Designing an antibody Fv against a peptidase C39-like domain

The binder covers a mostly helical surface, rich in arginine and lysine with a few hydrophobic side chains alongside, on a peptidase C39-like domain-containing protein from Bacillales.

Target sequence: MGLIESFRGKSQYDPDIDPAQQNSACGPVTAYTMIGHLLGACPMSVSDLYRSFGGTPLGLSVRKFIKGASRLLGNGWTVRRCSLDELKEEVIAGRPVAAKFDKWFSFRWFGNYTFAYHWVPVVGFSEENGDTILIVHDNGGRGRPSRIRRVSHSRNRPILTFVRMTPAH

Starting Fv: VH: QVQLVQSGAEVKKPGASVKVSCKASGYEFEYQDMHWVRQAPGQGLEWMGWIFPFIGRTNYAQKVQGRVTMTADTSTSTAYMDLRSLRSDDTAVYYCARENNDPDYLVWGQGTTVTVSS VL: DIVMTQTPLSLSVTPGQPASISCKSSQSLLVEDDVNDLYWYLQKPGQPPQLLIYEGSNRASGVPDRFSGSGSGTDFTLKISRVEAEDVGIYYCMQNKQLPYTFGQGTKVEIK

Folding the sequences together gives this model.
Amino acid sequence: MGLIESFRGKSQYDPDIDPAQQNSACGPVTAYTMIGHLLGACPMSVSDLYRSFGGTPLGLSVRKFIKGASRLLGNGWTVRRCSLDELKEEVIAGRPVAAKFDKWFSFRWFGNYTFAYHWVPVVGFSEENGDTILIVHDNGGRGRPSRIRRVSHSRNRPILTFVRMTPAH
Amino acid sequence: QVQLVQSGAEVKKPGASVKVSCKASGYEFEYQDMHWVRQAPGQGLEWMGWIFPFIGRTNYAQKVQGRVTMTADTSTSTAYMDLRSLRSDDTAVYYCARENNDPDYLVWGQGTTVTVSS
Amino acid sequence: DIVMTQTPLSLSVTPGQPASISCKSSQSLLVEDDVNDLYWYLQKPGQPPQLLIYEGSNRASGVPDRFSGSGSGTDFTLKISRVEAEDVGIYYCMQNKQLPYTFGQGTKVEIK
């Protein structure tokens, strides 16, 4: 069990985000909220992150997310893919973990997944009936702010990738 | 079309400094990394460092750490590389190179020859 | 640091004959989904380097199809099926998987 209670979510449809980017800004918003939590403030807006990370209407690849976040955080941080166990360690340490759901580019099209394609910050977890339940801050909706959601790891495992942002040394 | 136009050739004495400029056009300068790479006469390419212009974050190669400063002026779309305490083995052609985002290849300026001799 | 090793360092080729250049990295350059952070540049005499091959095997725009890249992980090859006079120069492999970005020593290709 772990939960980061102080985490501030953000909707990808918030009015400060370029309207042309909003429908594909889930990766940049996820980075914005995580870096904001880790540093106290993100030094770039979501729209600037979208441009800097190379976001497209088709979304943002894990490689681009890692490269962009590493550039922004600098040498004092390590940004890389991580396991579920490493995710739990990060959350217990008070650090969120990015989760990408990608049914399309993982080629795992035939499953009952919570999201087909999405980036969200994981801010907590619990263990229930042999499954890990990820506690995420969703990226909102039109007219709806970001809210806490509960997502089964086992249901989504085939399409999930986790990325941690961890102090170096 | 991306273009990187560098300042002209320089002749310096040991112990001096050189500041090479790189004027960029054809892309969003502030959002793309700018690298500096040098090539000593008859030698291969050696990476010197990079700058991310939006926030001014830099990363320098160990060999030049402490002697180099890379800066960017987003209002003029110009990157600068300042190399201090020059030695004869700093004689090289210095290239600025913009890193494309996806795929991550380099687009190079024409090069600036810096000659360090007494 | 990832060490990039090119062989041979020099090639003399009869026009119309093939050429092959090897590049080996000290660490795997494979990052995801068959993407390798390996790039080939040609530096023609008196010119800056120009991109030939990106991500191991993809030709850059405007590069003739006589150039091909292959390999994955630590072993990469650039092939020129028929060398022409305009192909003279120094060929470099480069990795951008991690900082510092590093280059092979270069392979000088000449026409004999």

Binder residues carry H: for the heavy chain or L: for the light chain, and target residues have no prefix. Numbering runs sequentially along each chain, not by an antibody scheme. Every structure and outcome here is a model's computed view of the interface, not a laboratory measurement. Each mutant is built from, and compared with, the template: the best design so far.

1. Do H:E30R and H:Y31V favour or disfavour binding? Prediction: They strongly disfavour it. In the template, H:Y31 in CDR-H1 lies against M44, D48, R51 and S52 and hydrogen-bonds to D48, while H:E30 makes no lasting contact. The mutant cannot be placed reliably, so contacts do not reveal whether the smaller side chain or the charge reversal matters.

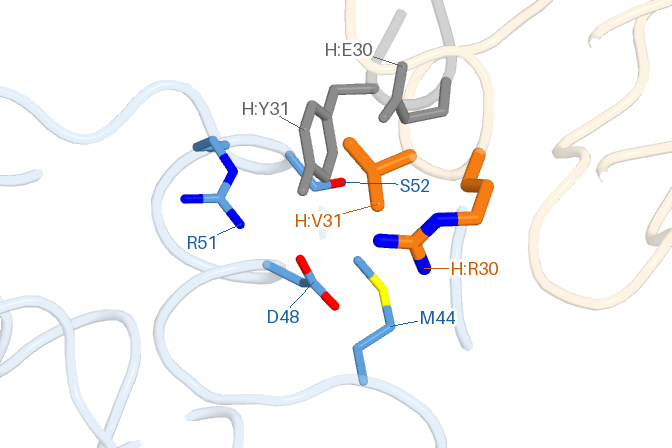
H:Y31V and H:E30R near M44, D48, R51 and S52, with old side chains gray, new ones orange and target residues blue. Throughout, dashed lines are the polar contacts of just the one model drawn; the text goes by what most predictions agree on, which may be fewer bonds.

2. In which direction do H:F52R and H:D102R push binding? Prediction: Downward. H:F52 in CDR-H2 rests on M44 and R71; arginine gives up M44, hydrogen-bonds to S52 and puts positive charge beside R71. In CDR-H3, H:R102 touches T56 where aspartate formed a salt bridge with K64. Added positive charge probably suits this basic surface poorly.

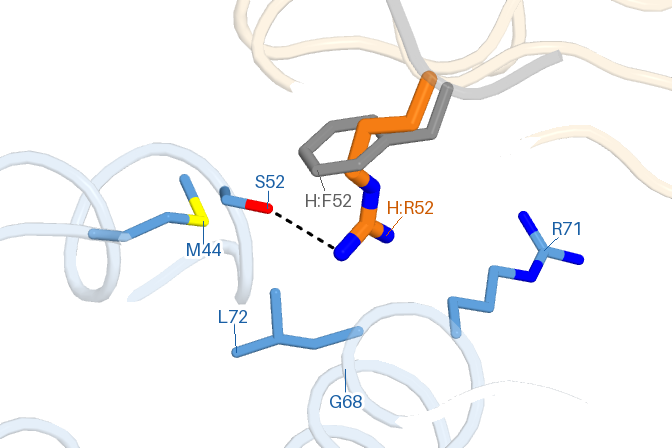
H:F52R among M44, S52, R71 and L72.

3. Which binds more tightly, the template or the mutant with H:N101P and L:V31N? Prediction: The mutant, by far. In CDR-H3, a hydrogen bond from H:N101 to the S52 backbone gives way to one between the proline's backbone and K64. L:N31 in CDR-L1 keeps valine's contact with R63, and neighbouring L:E32 switches its salt bridge from R81 to R63. Proline may steady the loop, but neither edit is tested alone. Both enter the template.

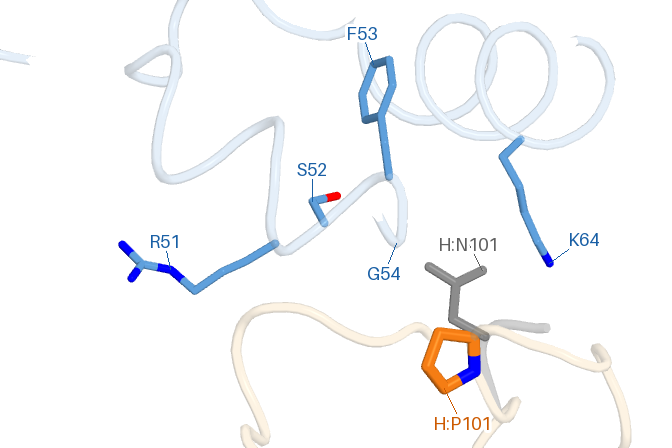
H:N101P with S52, G54 and K64.

4. What happens to binding with H:Y31T and L:E32K? Prediction: It likely falls sharply. The edits remove the tyrosine's hydrogen-bonding ring beside D48 and R51 and reverse a charge paired with R63. Lysine could be repelled by R63 and R81, but the mutant has no dependable bound structure to check this against.

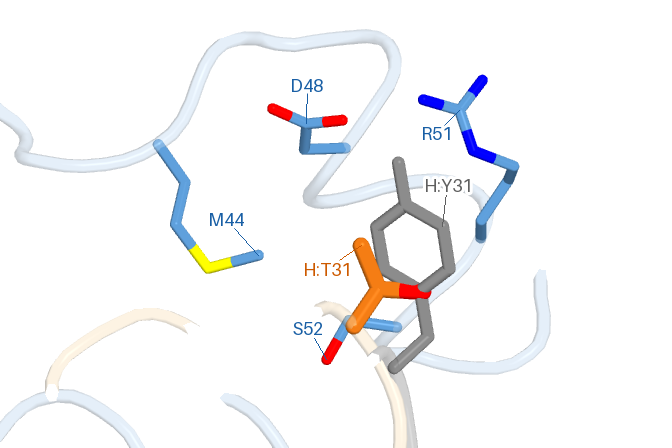
H:Y31T beside M44, D48, R51 and S52.

5. Do L:N31I and L:Y101H improve or worsen binding? Prediction: They worsen it greatly. Isoleucine still touches R63, but histidine in CDR-L3 loses the tyrosine's hydrogen bond to K67, perhaps because it is shorter. L:E32 also stops packing against V62 and R63.

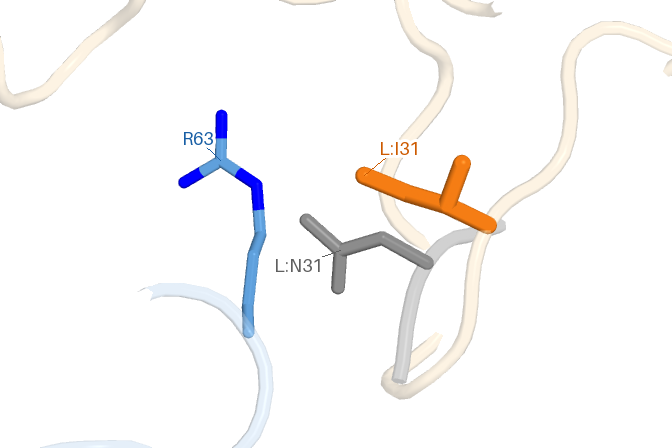
L:N31I next to R63.

6. Is binding favoured or disfavoured by H:E28D and L:Y101W? Prediction: It is disfavoured. H:D28 forms a salt bridge with R51, which glutamate only grazed. However, tryptophan lacks the tyrosine's hydroxyl and loses the bond to K67, and H:D102 loses its salt bridge with K64. These losses may outweigh the gain.

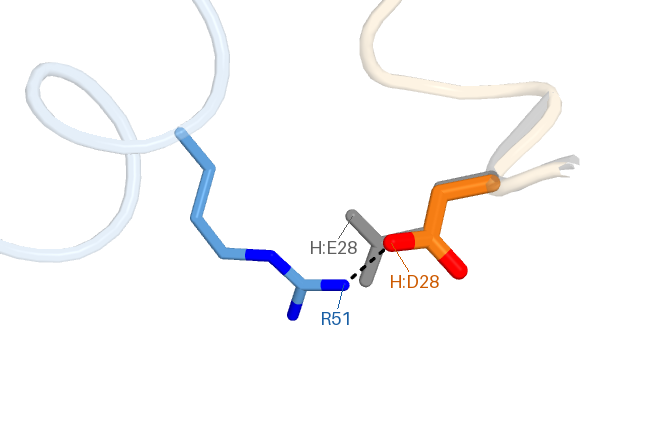
H:E28D next to R51.

7. Which way do H:P101H and H:D102E move binding? Prediction: Nowhere; it stays about level. Histidine trades proline's backbone bond with K64 for a bond to the S52 backbone and contact with G54. Glutamate preserves aspartate's salt bridge with K64. The exchanges appear to balance, and the template is kept.

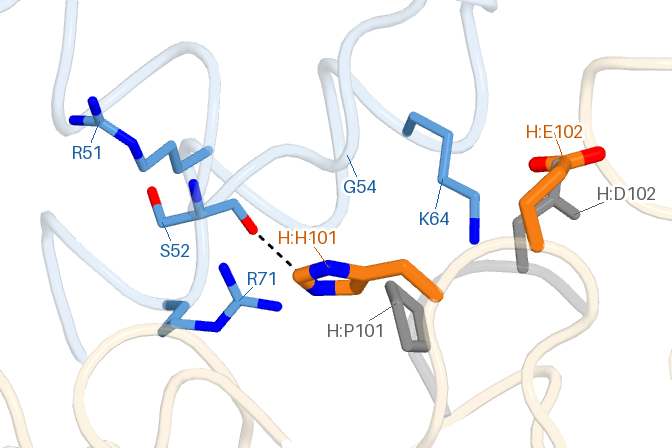
H:P101H and H:D102E with S52, G54 and K64.

8. Which holds the target more tightly, the template or the mutant with H:E28D, H:Y31T, H:F52L and L:N96S? Prediction: The mutant. H:D28 pairs with R51. H:T31 covers less than tyrosine but still touches D48 and S52, bonding to S52 through its backbone. H:L52 keeps M44 and exchanges S52 and R71 for L72, a natural partner for leucine. L:S96 retains a backbone bond to R63, while H:E99 and L:Y101 gain polar contacts with R71. All four edits are carried forward. H:Y31T also appeared in mutant 4, so its companions evidently matter.

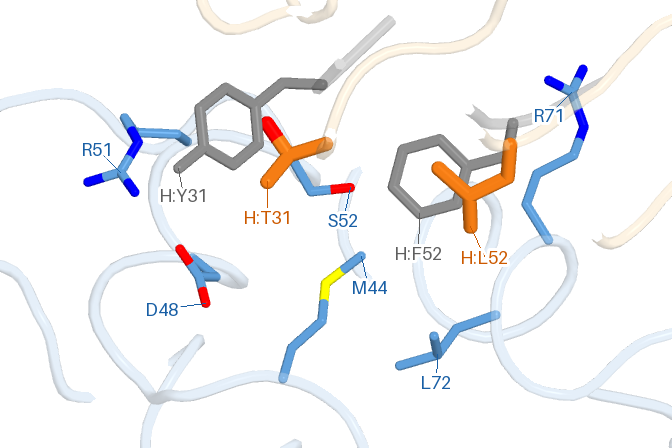
H:Y31T and H:F52L among M44, D48, S52, R71 and L72.

9. How does binding respond to H:W50E, H:N59S, L:K97Q and L:Y101W? Prediction: It likely drops steeply. In the template, H:W50 lies against R71, H:N59 grazes N75, the L:K97 backbone bonds to R63, and L:Y101 bonds to K67 and R71. The mutant's placement is uncertain, so disruption around R71 is only a plausible cause.

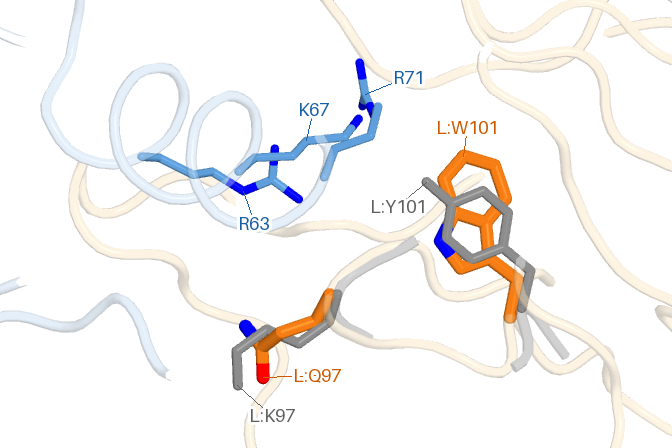
L:Y101W and L:K97Q with R63, K67 and R71.

10. Is binding better or worse with H:R57Q, L:D33A, L:S96R and L:Y101F? Prediction: Much worse. In the template, H:R57 bonds to the L72 backbone, L:D33 to S61 and the backbone of V62 and R63, and the L:S96 backbone to R63. Alanine and phenylalanine cannot make side-chain hydrogen bonds, and the new arginine may be repelled by R63. No trustworthy bound structure emerges to separate these possibilities.

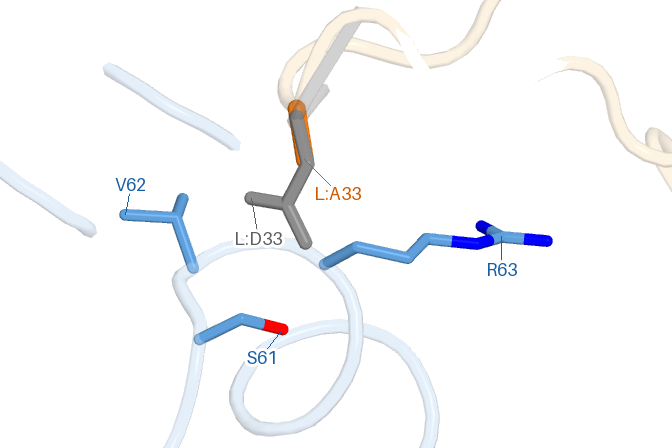
L:D33A near S61, V62 and R63, with the mutant laid onto the template's pose.

11. Do H:D33T, H:P101H, H:D104G and L:D33E favour or disfavour binding? Prediction: They heavily disfavour it. H:T33 replaces a salt bridge to R71 with a hydrogen bond, and H:H101 bonds to the R51 backbone instead of K64. Glycine removes the salt bridges of H:D104 with K64 and K67. The longer L:E33 keeps the bond to V62 but loses those to S61 and R63. Several of these losses could contribute.

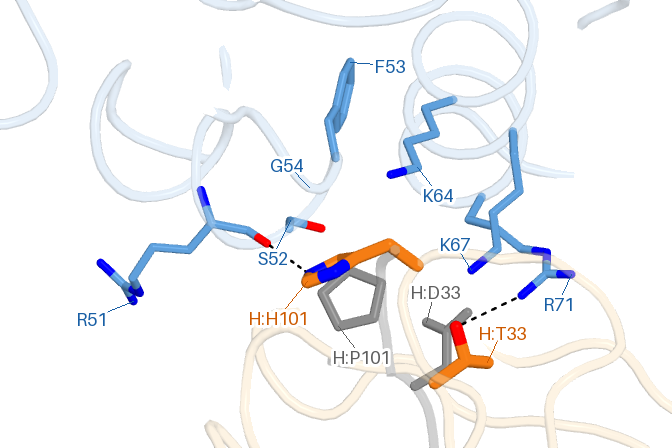
H:P101H and H:D33T with R51, F53, G54, K64 and R71.

12. In which direction do H:D33T and L:L99D push binding? Prediction: Upward. H:T33 in CDR-H1 hydrogen-bonds to R71 and nestles against it, replacing the salt bridge. L:D99 in CDR-L3 only brushes R71, as leucine did, though its charge may complement the basic surface from a distance. L:S96 gains a backbone bond to K67. Both edits join the template, which suggests that H:D33T alone does not explain mutant 11.

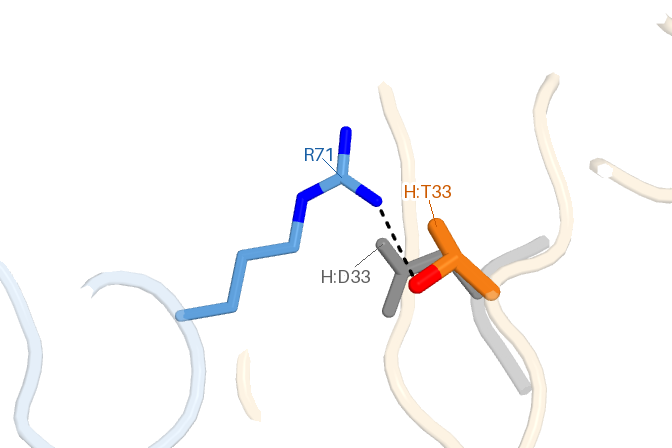
H:D33T next to R71.

13. Which is the tighter binder, the template or the mutant with H:T31A, H:P101S, L:D33L and L:K97S? Prediction: The template, by a wide margin. H:S101 adds bonds to the backbone of R51 and S52, but H:A31 loses threonine's packing against D48 and S52, and L:S97 loses hold of R63. L:L33 merely leans on S61, without aspartate's hydrogen bonds, and L:E32 loses its salt bridge. A looser grip around R63 may be responsible.

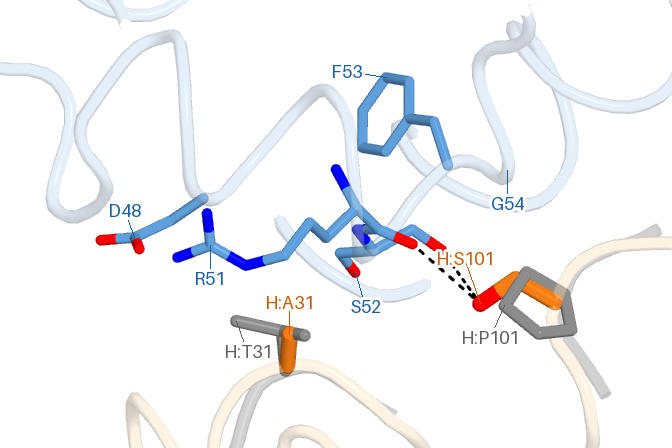
H:P101S and H:T31A with D48, R51 and S52.

14. What happens to binding with H:D28H, H:F54L, H:P103A and H:D104H? Prediction: It likely stays put. Leucine covers M44 and D48 as phenylalanine did, and H:P103 had little contact to lose. The histidines touch R51 and K67 but give up the aspartates' salt bridges, while H:D102 regains its bridge with K64. The contacts do not fully explain this tolerance. The template is kept.

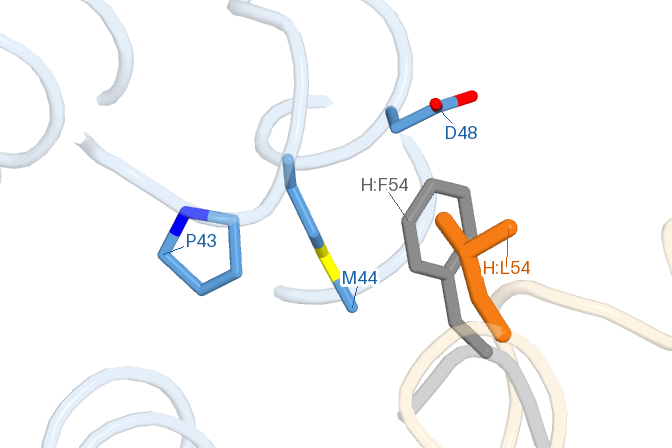
H:F54L beside P43, M44 and D48.

The best design overall is mutant 12, predicted to bind far better than the start, with a confidently modelled interface. It carries H:E28D, H:Y31T, H:D33T, H:F52L, H:N101P, L:V31N, L:N96S and L:L99D.

Final Fv: VH: QVQLVQSGAEVKKPGASVKVSCKASGYDFETQTMHWVRQAPGQGLEWMGWILPFIGRTNYAQKVQGRVTMTADTSTSTAYMDLRSLRSDDTAVYYCARENPDPDYLVWGQGTTVTVSS VL: DIVMTQTPLSLSVTPGQPASISCKSSQSLLNEDDVNDLYWYLQKPGQPPQLLIYEGSNRASGVPDRFSGSGSGTDFTLKISRVEAEDVGIYYCMQSKQDPYTFGQGTKVEIK

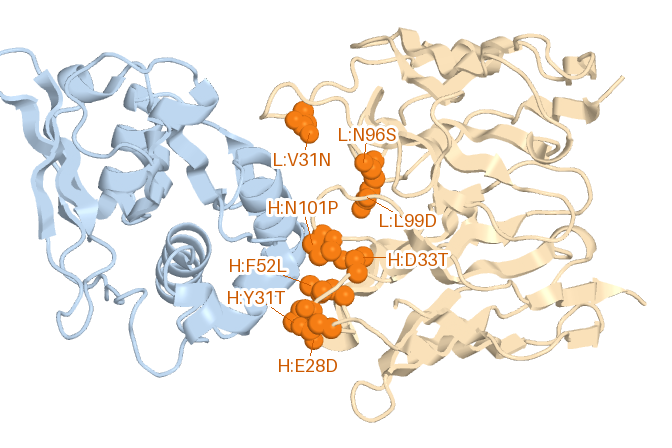
The whole final complex, with the target pale blue, the binder pale orange and side chains that differ from the start as orange spheres.

What does this target want from a binder? Edits always came in groups, so preferences at single positions are inferences. The predictions favour acidic and hydrogen-bonding groups around R63, K64, K67 and R71. L:E32 and L:D37 pair with R63, and H:E99 with K67 and R71, while H:T33 and H:W50 rest against R71. The most consistent preferences are for a short acid at L:D33, bonding to S61 and the adjoining backbone, and tyrosine at L:Y101, reaching K67 and R71. Every mutant replacing either is predicted to bind less well.

Around P43, M44 and L72, the predictions favour hydrophobic side chains at H:L52, H:F54 and H:I55, though aromatic rings seem optional. Threonine at H:31 and proline at H:101 fit well, and the acids at H:28 and H:104 appear replaceable. The changes to avoid, by these predictions, are adding arginine or lysine near this basic surface and stripping away the light chain's hydrogen bonds.